Binding a GNAT family acetyltransferase with a nanobody

A tryptophan sits on a helix of our target, with tyrosines and leucines for neighbours and strands and loops nearby. What should a binder offer such a surface? The target is a GNAT family acetyltransferase from Parabasalia, and the binder is a nanobody. Every structure and outcome here is a computer prediction, not a measurement.

The target sequence: MKNHTNIYLSKSLYFQCQIGWTIFLVIIMPISLRRAKIDDFIQLQNANLHCLAENYHMWFWLYHYLLTPQGAHVAVDKNSKILGYVLGKMDDEGRKSKPPVPLHGAITSVAVFTSYRKLGLATKLLSYTHKTLRECYKAEFVNLHVRETNRAGHFLYQRTLGYKFNKLDEKYYADGENAWSLRYTYPECDTSHQPKS

The starting nanobody: QWQLVESGGGLVQAGGSLRLSCTASGFTYLPDLMGWYRQTAGNEREWVAFITTEGSTVYADSVKGRFTISRDNAKNTVYLQMNSLKPEDTAVYYCATILLSRRNPQIGELYWGQGTPVTVSS

Predicted structure:
């Protein structure tokens, strides 16, 4: 087998500097997490049409911007290029049900563009949004849905971020795949481990 | 059973003004977000402005400073005041409202009016 090391121009850079040697270059990237701005959604709308599995209309971005602006975040590099995003909202349905469900958030979309995956960026985006949903909107927990077969998503949400299985939603996705509904409970709202005070 | 009824379109000279209105009725759930799209000949519909029941607004860059969206919650009516009109503002203007699905919030229902044509002559 010829051991030719490919050089990728993405974030996982590999160099072959000498015959028989492989050097991995570690690039430290200054990345900022900030609240999404309206101009970010124009960039995301264009990317969404060509790069993401889900195509969202502009109204989807506007809905989050206007209703829960502190729940929408982007990760940007030093040149303001968007590397990933998260959209969170507050769920109104629970306040209308009988008996009422506690005030909570939902993650409606999260993505890290292919070139920037495996840098822990989704964890940082989600953690930041969990914080803002708690601080700005008083969320007691956060829900999301993940495809039953999405093993990376299950690992991220359940192992890395501590989401718990809530229920199976059968045929939740348009192609008929089931979703797991997962729930993140804030530590200060988790009565299962509440210390005595 | 729901209705979005637009009015106020017409022909106007460049630099002129028009005021569009849209009254919503018959929705099962009160829409949180109302606004306007427009469609020029041969193009996709594009968003123009949106407003919440609490008065928060957003405008497309092409209309900022010239258009003002407002609402009268008692009448469930949204207005678009269009000033300093340009020929490129010529379009059919659609009142729009948005409700996200409660089951899957990545799915929303966008409701349209029939549209009111606006022509800005040079």
């Amino acid at each position: 087998m010829k051991n030719h090391t490919n050089i990728y121009l993405s974030k996982s850079l590999y160099f072959q500097c000498q015959i028989g040697w492989t050097i991995f270059l570690v690039i430290i990237m200054p990345i900022s997490l900030r609240r999404a701005k309206i101009d970010d959604f124009i960039q995301l709308q264009n990317a969404n049409l060509h790069c993401l599995a889900e195509n969202y209309h502009m109204w989807f971005w506007l809905y989050h911007y206007l209703l829960t602006p502190q729940g929408a975040h982007v990760a940007v590099d030093k040149n303001s290029k968007i590397l990933g995003y998260v959209l969170g909202k507050m769920d109104d349905e629970g306040r209308k049900s009988k008996p009422p469900v506690p005030l909570h958030g939902a993650i409606t979309s999260v993505a890290v563009f292919t070139s920037y995956r495996k840098l822990g960026l989704a964890t940082k985006l989600l953690s930041y949004t969990h914080k803002t949903l708690r601080e700005c909107y008083k969320a007691e927990f956060v829900n999301l849905h993940v495809r039953e077969t999405n093993r990376a998503g299950h690992f991220l949400y359940q192992r890395t971020l501590g989401y718990k299985f809530n229920k199976l939603d059968e045929k939740y996705y348009a192609d008929g795949e089931n979703a797991w509904s997962l729930r993140y409970t804030y530590p200060e709202c988790d009565t299962s481990h509440q210390p005595k005070s | 059973q729901w209705q979005l009824v637009e009015s106020g379109g017409g022909l106007v000279q460049a630099g002129g003004s028009l005021r569009l209105s849209c009254t919503a009725s018959g929705f099962t759930y009160l829409p949180d977000l109302m606004g306007w799209y427009r469609q020029t000949a041969g193009n996709e519909r594009e968003w123009v402005a949106f407003i919440t029941t609490e008065g928060s607004t957003v405008y497309a860059d092409s209309v900022k400073g010239r258009f003002t969206i407002s609402r009268d919650n008692a009448k469930n009516t949204v207005y678009l005041q269009m000033n300093s009109l340009k020929p490129e503002d010529t379009a059919v203007y659609y009142c729009a409202t948005i409700l996200l699905s409660r089951r899957n919030p990545q799915i929303g229902e966008l409701y349209w009016g029939q549209g009111t044509p606006v022509t800005v002559s040079s």

Numbering runs sequentially along each chain, with no antibody scheme. Each step mutates the binding loops (CDRs) of the working design, our best nanobody so far, and is judged against it.

1. Should we avoid T to M at position 57 together with N to V at position 104? In CDR2, T57 grazes the target's L66; in CDR3, N104 lies against the target's loop residue Y172 and hydrogen-bonds to it. Yes, predicted binding drops sharply. No reliable complex emerges. Valine's side chain cannot make that hydrogen bond, but either mutation could be responsible.

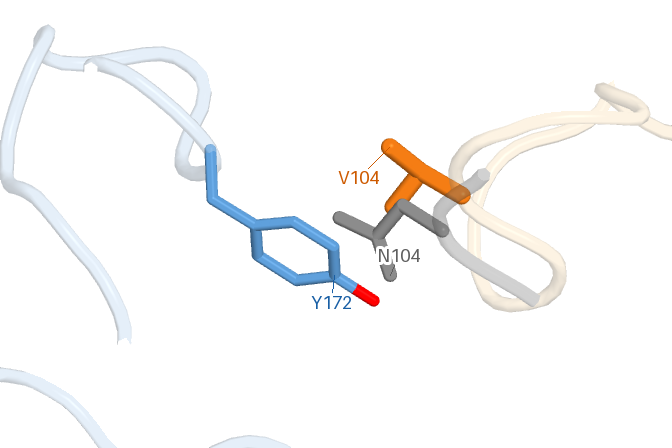
N to V at position 104 beside Y172, with the old side chain gray, the new one orange and the target blue. Here and below, any dashes link polar atoms that lie close in one sampled model; the text goes by what most predictions agree on, which may be fewer bonds.

2. Can you tell me whether L to N at position 33, with R to G at position 103, improves affinity? CDR1's L33 rests on target Y63 and L66, while CDR3's R103 hydrogen-bonds with target E170 and Y172. No, predicted affinity falls steeply. The nanobody's placement becomes uncertain, perhaps through lost nonpolar contact, a looser CDR3, or both.

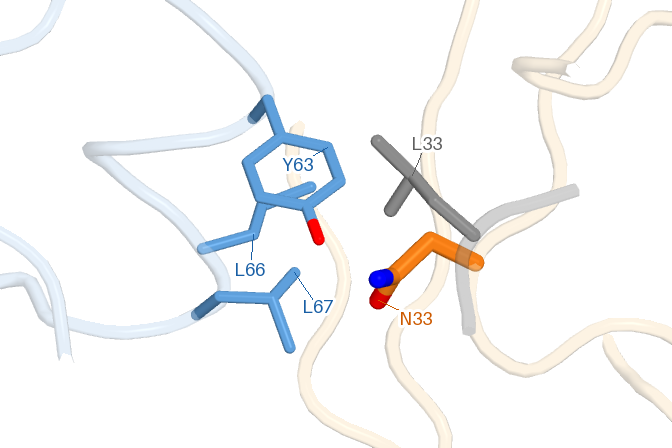
L to N at position 33, overlaid on the earlier pose, with target Y63, L66 and L67.

3. What consequence does S to R at position 56 have? This CDR2 serine only brushes the target's L66. Predicted binding becomes stronger, and we carry the mutation forward. Arginine lies against L66 and hydrogen-bonds to its backbone, so its length probably brings a donor within reach of the helix.

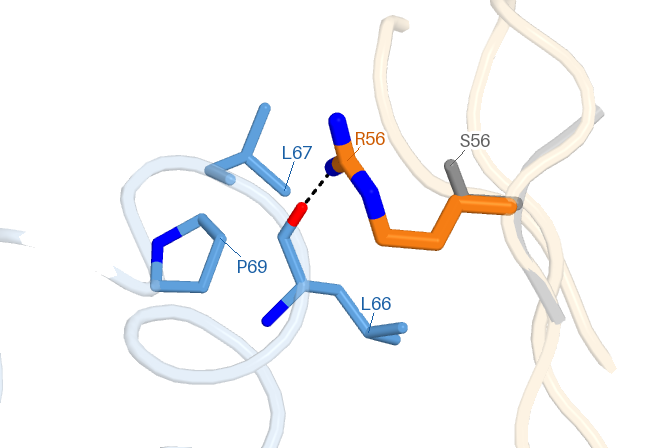
S to R at position 56, with target L66, L67 and P69.

4. Should L to F at position 100 be avoided? This CDR3 leucine touches the target's W59, Y63 and K89. Yes, modelled binding is far weaker. Phenylalanine keeps Y63 and K89 but loses W59, while binder I98 leaves Y63 and binder R103 loses its backbone hydrogen bond to target Y172. The ring seems to unsettle the loop.

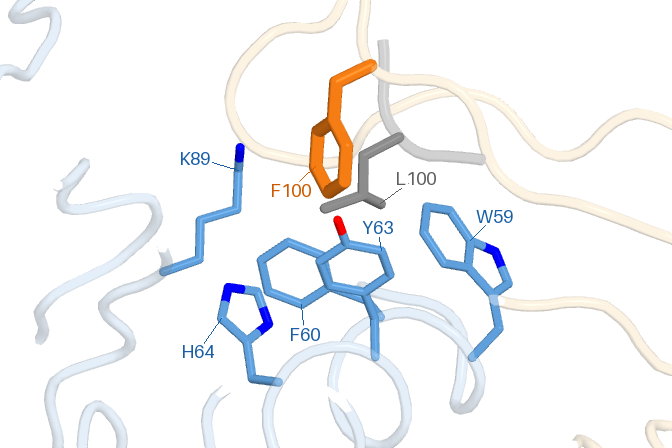
L to F at position 100, with target W59, Y63 and K89.

5. Would you say that T to E at position 52, with I to L at position 98, improves affinity? CDR2's T52 meets target L66 and L67, and CDR3's I98 meets target W59 and Y63. No, predicted affinity drops. Glutamate still touches both leucines, but binder L98 keeps only W59, and nearby contacts shift. A charge against nonpolar side chains may be costly, though the mutations are not separated.

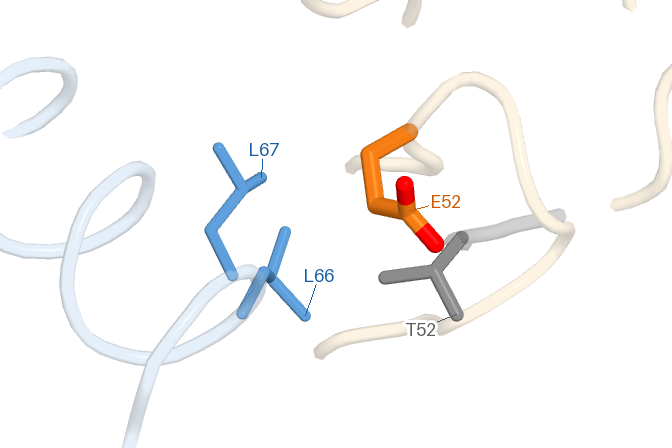
T to E at position 52, with target L66 and L67.

6. What follows from F to Y at position 50 plus G to N at position 108? CDR2's F50 sits on target L62, and CDR3's G108 scarcely reaches target W59. Computed binding becomes much weaker. With no dependable structure, we can only suspect a hydroxyl in a nonpolar patch, or a side chain where the loop prefers none.

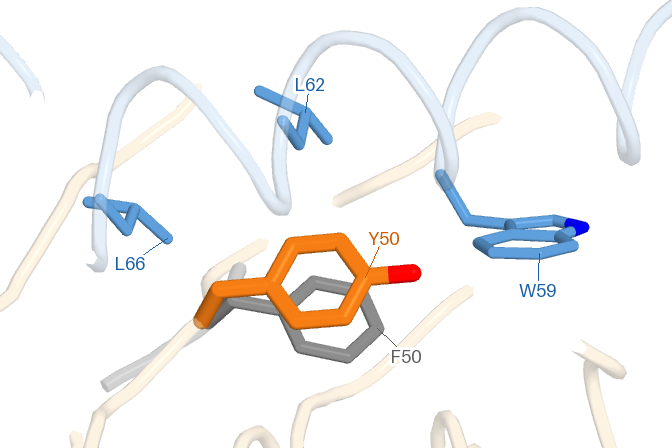
F to Y at position 50, with target W59, L62 and L66.

7. Is R to M at position 56 a mutation to avoid? The arginine contacts target L66 and hydrogen-bonds to its backbone. Yes, predicted binding drops. Methionine preserves the contact without the bond, which suggests that arginine's polar tip matters beyond its length.

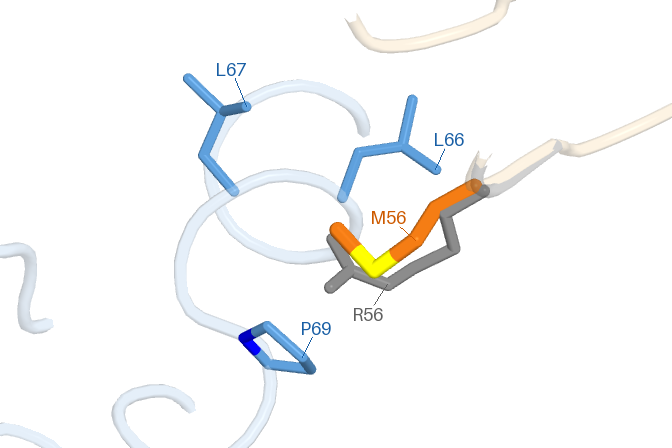
R to M at position 56, with target L66, L67 and P69.

8. Can anyone tell me whether T to L at position 52 improves affinity? The threonine lies against target L66 and L67. Yes, predicted affinity improves, and L52 joins R56 in the working design. Leucine keeps both contacts and adds target Y63, plausibly covering the nonpolar helix face better. Elsewhere a little packing is exchanged, and binder D32 no longer sits near the like charge of target D92.

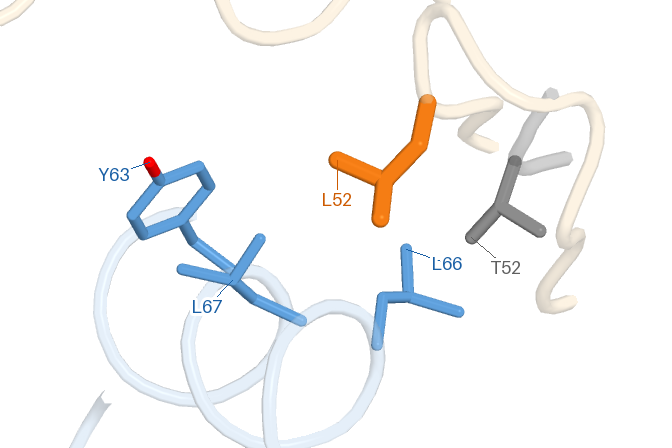
T to L at position 52, with target Y63, L66 and L67.

9. What do R to K at position 103 and P to W at position 105 do to binding? In CDR3, R103 hydrogen-bonds to target E170's backbone and leans on target Y172, while P105 touches target K89. Modelled binding becomes weaker. Lysine loses the bond and hardly reaches Y172; tryptophan keeps K89 and adds target T108. Losing arginine's grip or proline's stiffness could outweigh that addition.

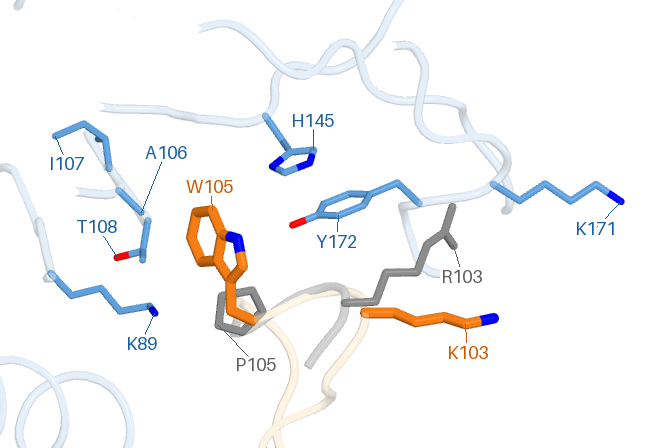
R to K at position 103 and P to W at position 105, with target K89, T108 and Y172.

10. Should we avoid V to F at position 58 combined with R to H at position 102? CDR2's V58 nestles among target I38, L62 and L66, and CDR3's R102 forms a salt bridge with target E93. Yes, predicted binding falls a long way. No convincing arrangement appears. The phenyl ring may crowd the helix, or the mostly uncharged histidine may forfeit the bridge.

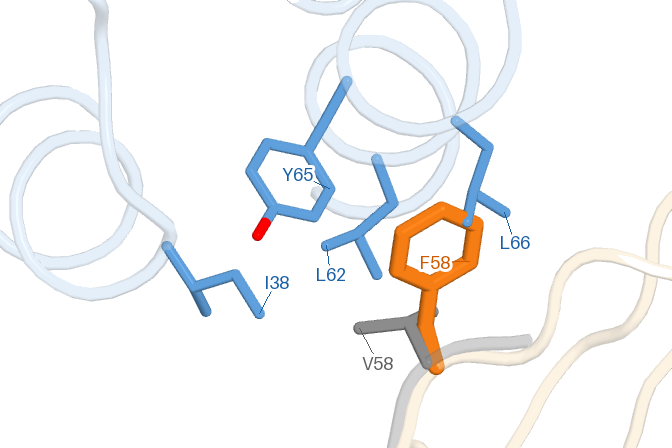
V to F at position 58, overlaid on the earlier pose, with target I38, L62 and L66.

11. With binder L52 now in place, does L to F at position 100 improve affinity? L100 currently touches target W59 and Y63. No, predicted affinity drops. Phenylalanine retains both, so its own contacts do not explain the result. The cost may be indirect: binder R102 loses its bridge to target E93, and binder D32 again approaches target D92.

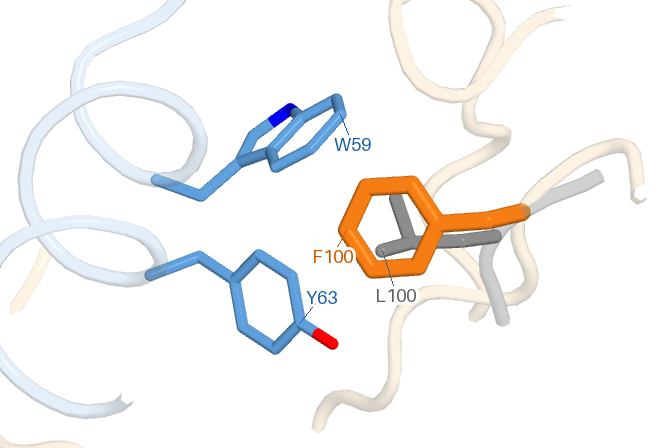
L to F at position 100, with target W59 and Y63.

12. What consequence does G to Q at position 108 have? The glycine makes only glancing contact with target W59. Computed binding becomes far weaker. Glutamine reaches target F60, but the bridge from binder R102 to target E93 disappears. Glycine may permit a loop shape that larger residues disturb, which would also fit step 6.

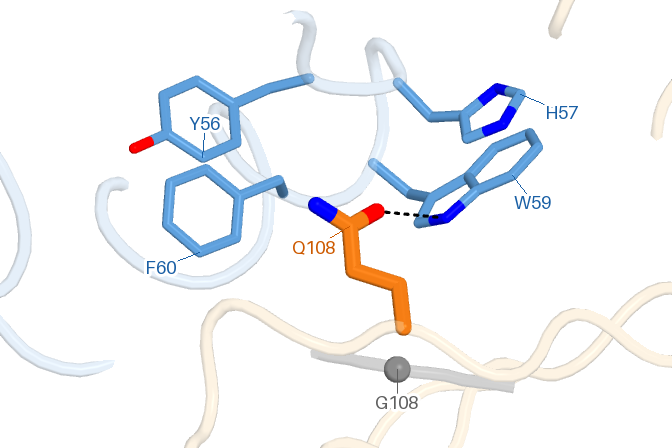
G to Q at position 108, with target W59 and F60.

13. Should Q to P at position 106 be avoided? This CDR3 glutamine touches target F60 and T108, and hydrogen-bonds to target Y56 and the T108 backbone. Not necessarily; predicted binding is about the same, and the working design stays as it is. Proline keeps the packing without those bonds. Binder R103 and N104 switch their hydrogen bonds to the backbones of target Y172 and I107 respectively, which may compensate.

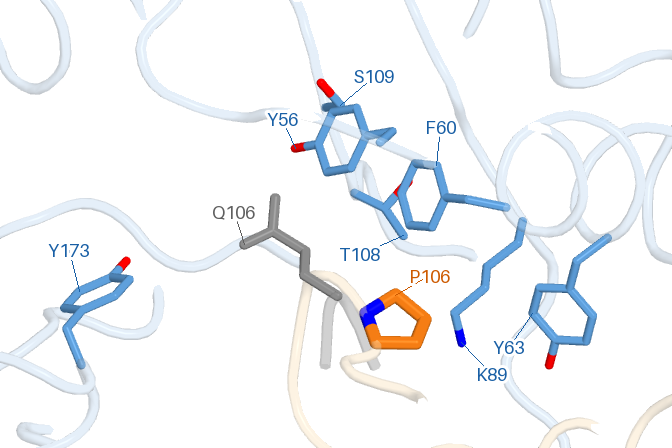
Q to P at position 106, with target Y56, F60 and T108.

14. Could you tell me whether I to P at position 98, together with Q to P at position 106, improves affinity? I98 rests on target W59, and Q106 engages target Y56, F60 and T108. Yes, predicted affinity improves, and we keep both prolines. P98 still meets W59, P106 touches target F60, K89 and T108, and the hydrogen bonds rearrange as before. Comparison with step 13 credits P98, at least alongside P106, perhaps because it stiffens CDR3 in a suitable shape.

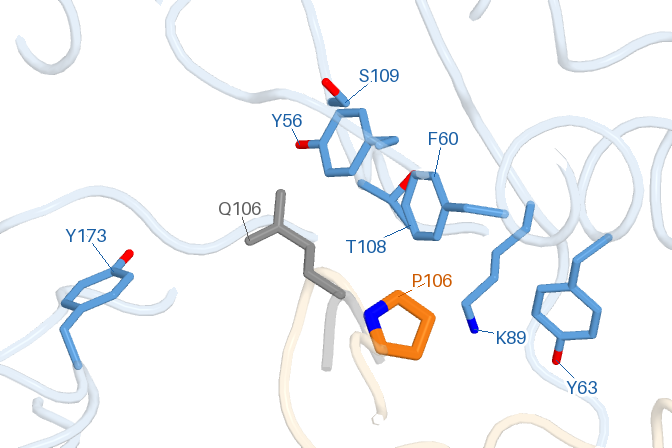
Q to P at position 106, with target F60, K89 and T108.

15. What happens to binding with P to L at position 98 and L to F at position 100? Both existing residues contact target W59, and L100 also meets target Y63. Predicted binding becomes much weaker. The complex is too uncertain to inspect. Phenylalanine has fared poorly here alone, and giving up proline may add to the cost.

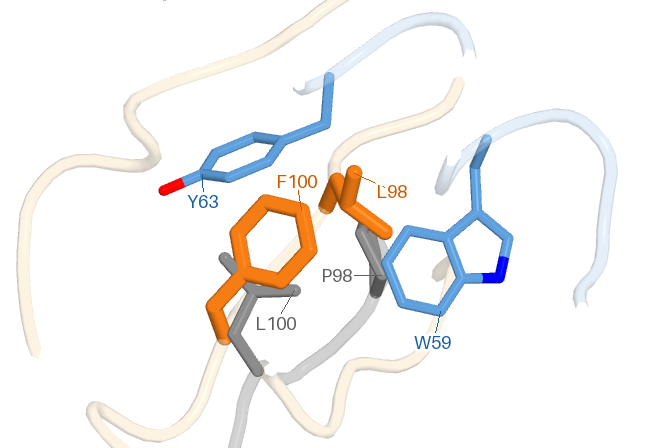
P to L at position 98 and L to F at position 100, with target W59 and Y63.

16. Should we avoid L to F at position 110? This CDR3 leucine also lies against target W59. Yes, modelled binding drops steeply. We get no trustworthy placement, but the space beside the tryptophan may suit a branched side chain better than a rigid ring.

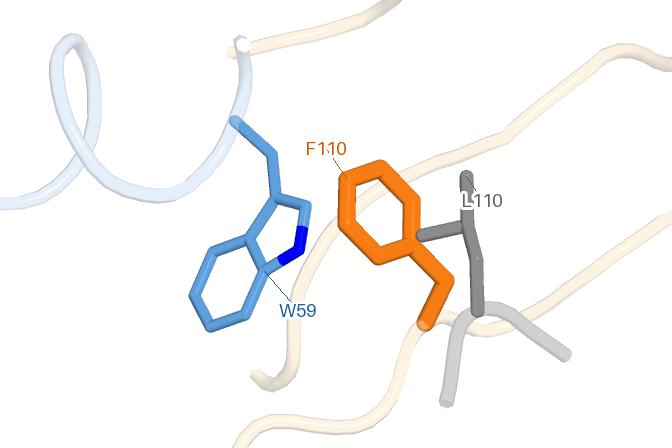
L to F at position 110, with target W59.

17. Would you expect T to F at position 57, with V to W at position 58, to improve affinity? T57 skims target L66, while V58 contacts target L62, Y65 and L66. No, predicted affinity falls sharply. The binding geometry is left unresolved. Crowding at position 58 would fit step 10 too, although neither step isolates it.

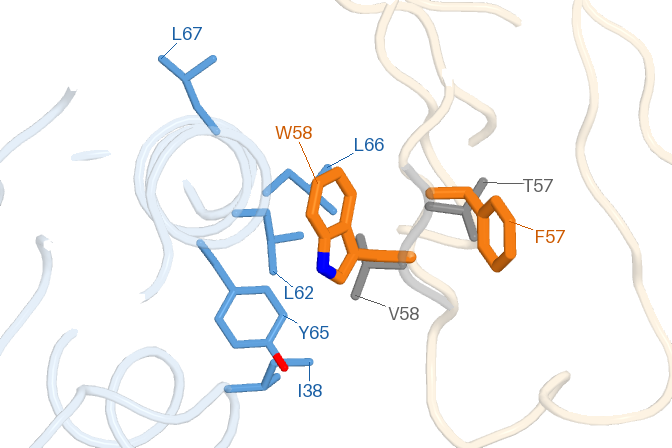
T to F at position 57 and V to W at position 58, overlaid on the earlier pose, with target L62, Y65 and L66.

The best design overall comes from step 14. It carries L52, R56, P98 and P106, and is predicted to bind far better than the start, with a confidently modelled interface.

Its sequence: QWQLVESGGGLVQAGGSLRLSCTASGFTYLPDLMGWYRQTAGNEREWVAFILTEGRTVYADSVKGRFTISRDNAKNTVYLQMNSLKPEDTAVYYCATPLLSRRNPPIGELYWGQGTPVTVSS

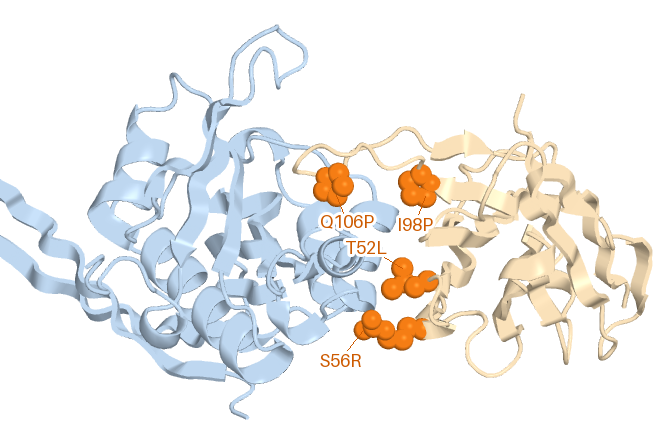
The whole final complex, with the target pale blue, the binder pale orange and side chains that differ from the start as orange spheres.

So what does this target want? The predictions favor a close nonpolar fit along its helix from M58 to L67. The binder's L33, W47, F50 and V58 supply part of that cover, helped by leucine at position 52 and by an arginine at position 56 that hydrogen-bonds to the helix backbone. Around target W59, they favor proline at binder position 98 and leucines at 100 and 110. Binder P105 and P106 cover target F60 and T108, while binder R103 and N104 offer hydrogen bonds to the backbones of target Y172 and I107.

And what should we avoid? The predictions disfavor phenylalanine at binder positions 100 and 110, glutamine in place of glycine at 108, and loss of the long hydrogen-bond donor at 56. With less certainty, since these mutations come in pairs, they also argue against large rings at 58, a negative charge at 52, a polar residue at 33, and replacing R103 or N104.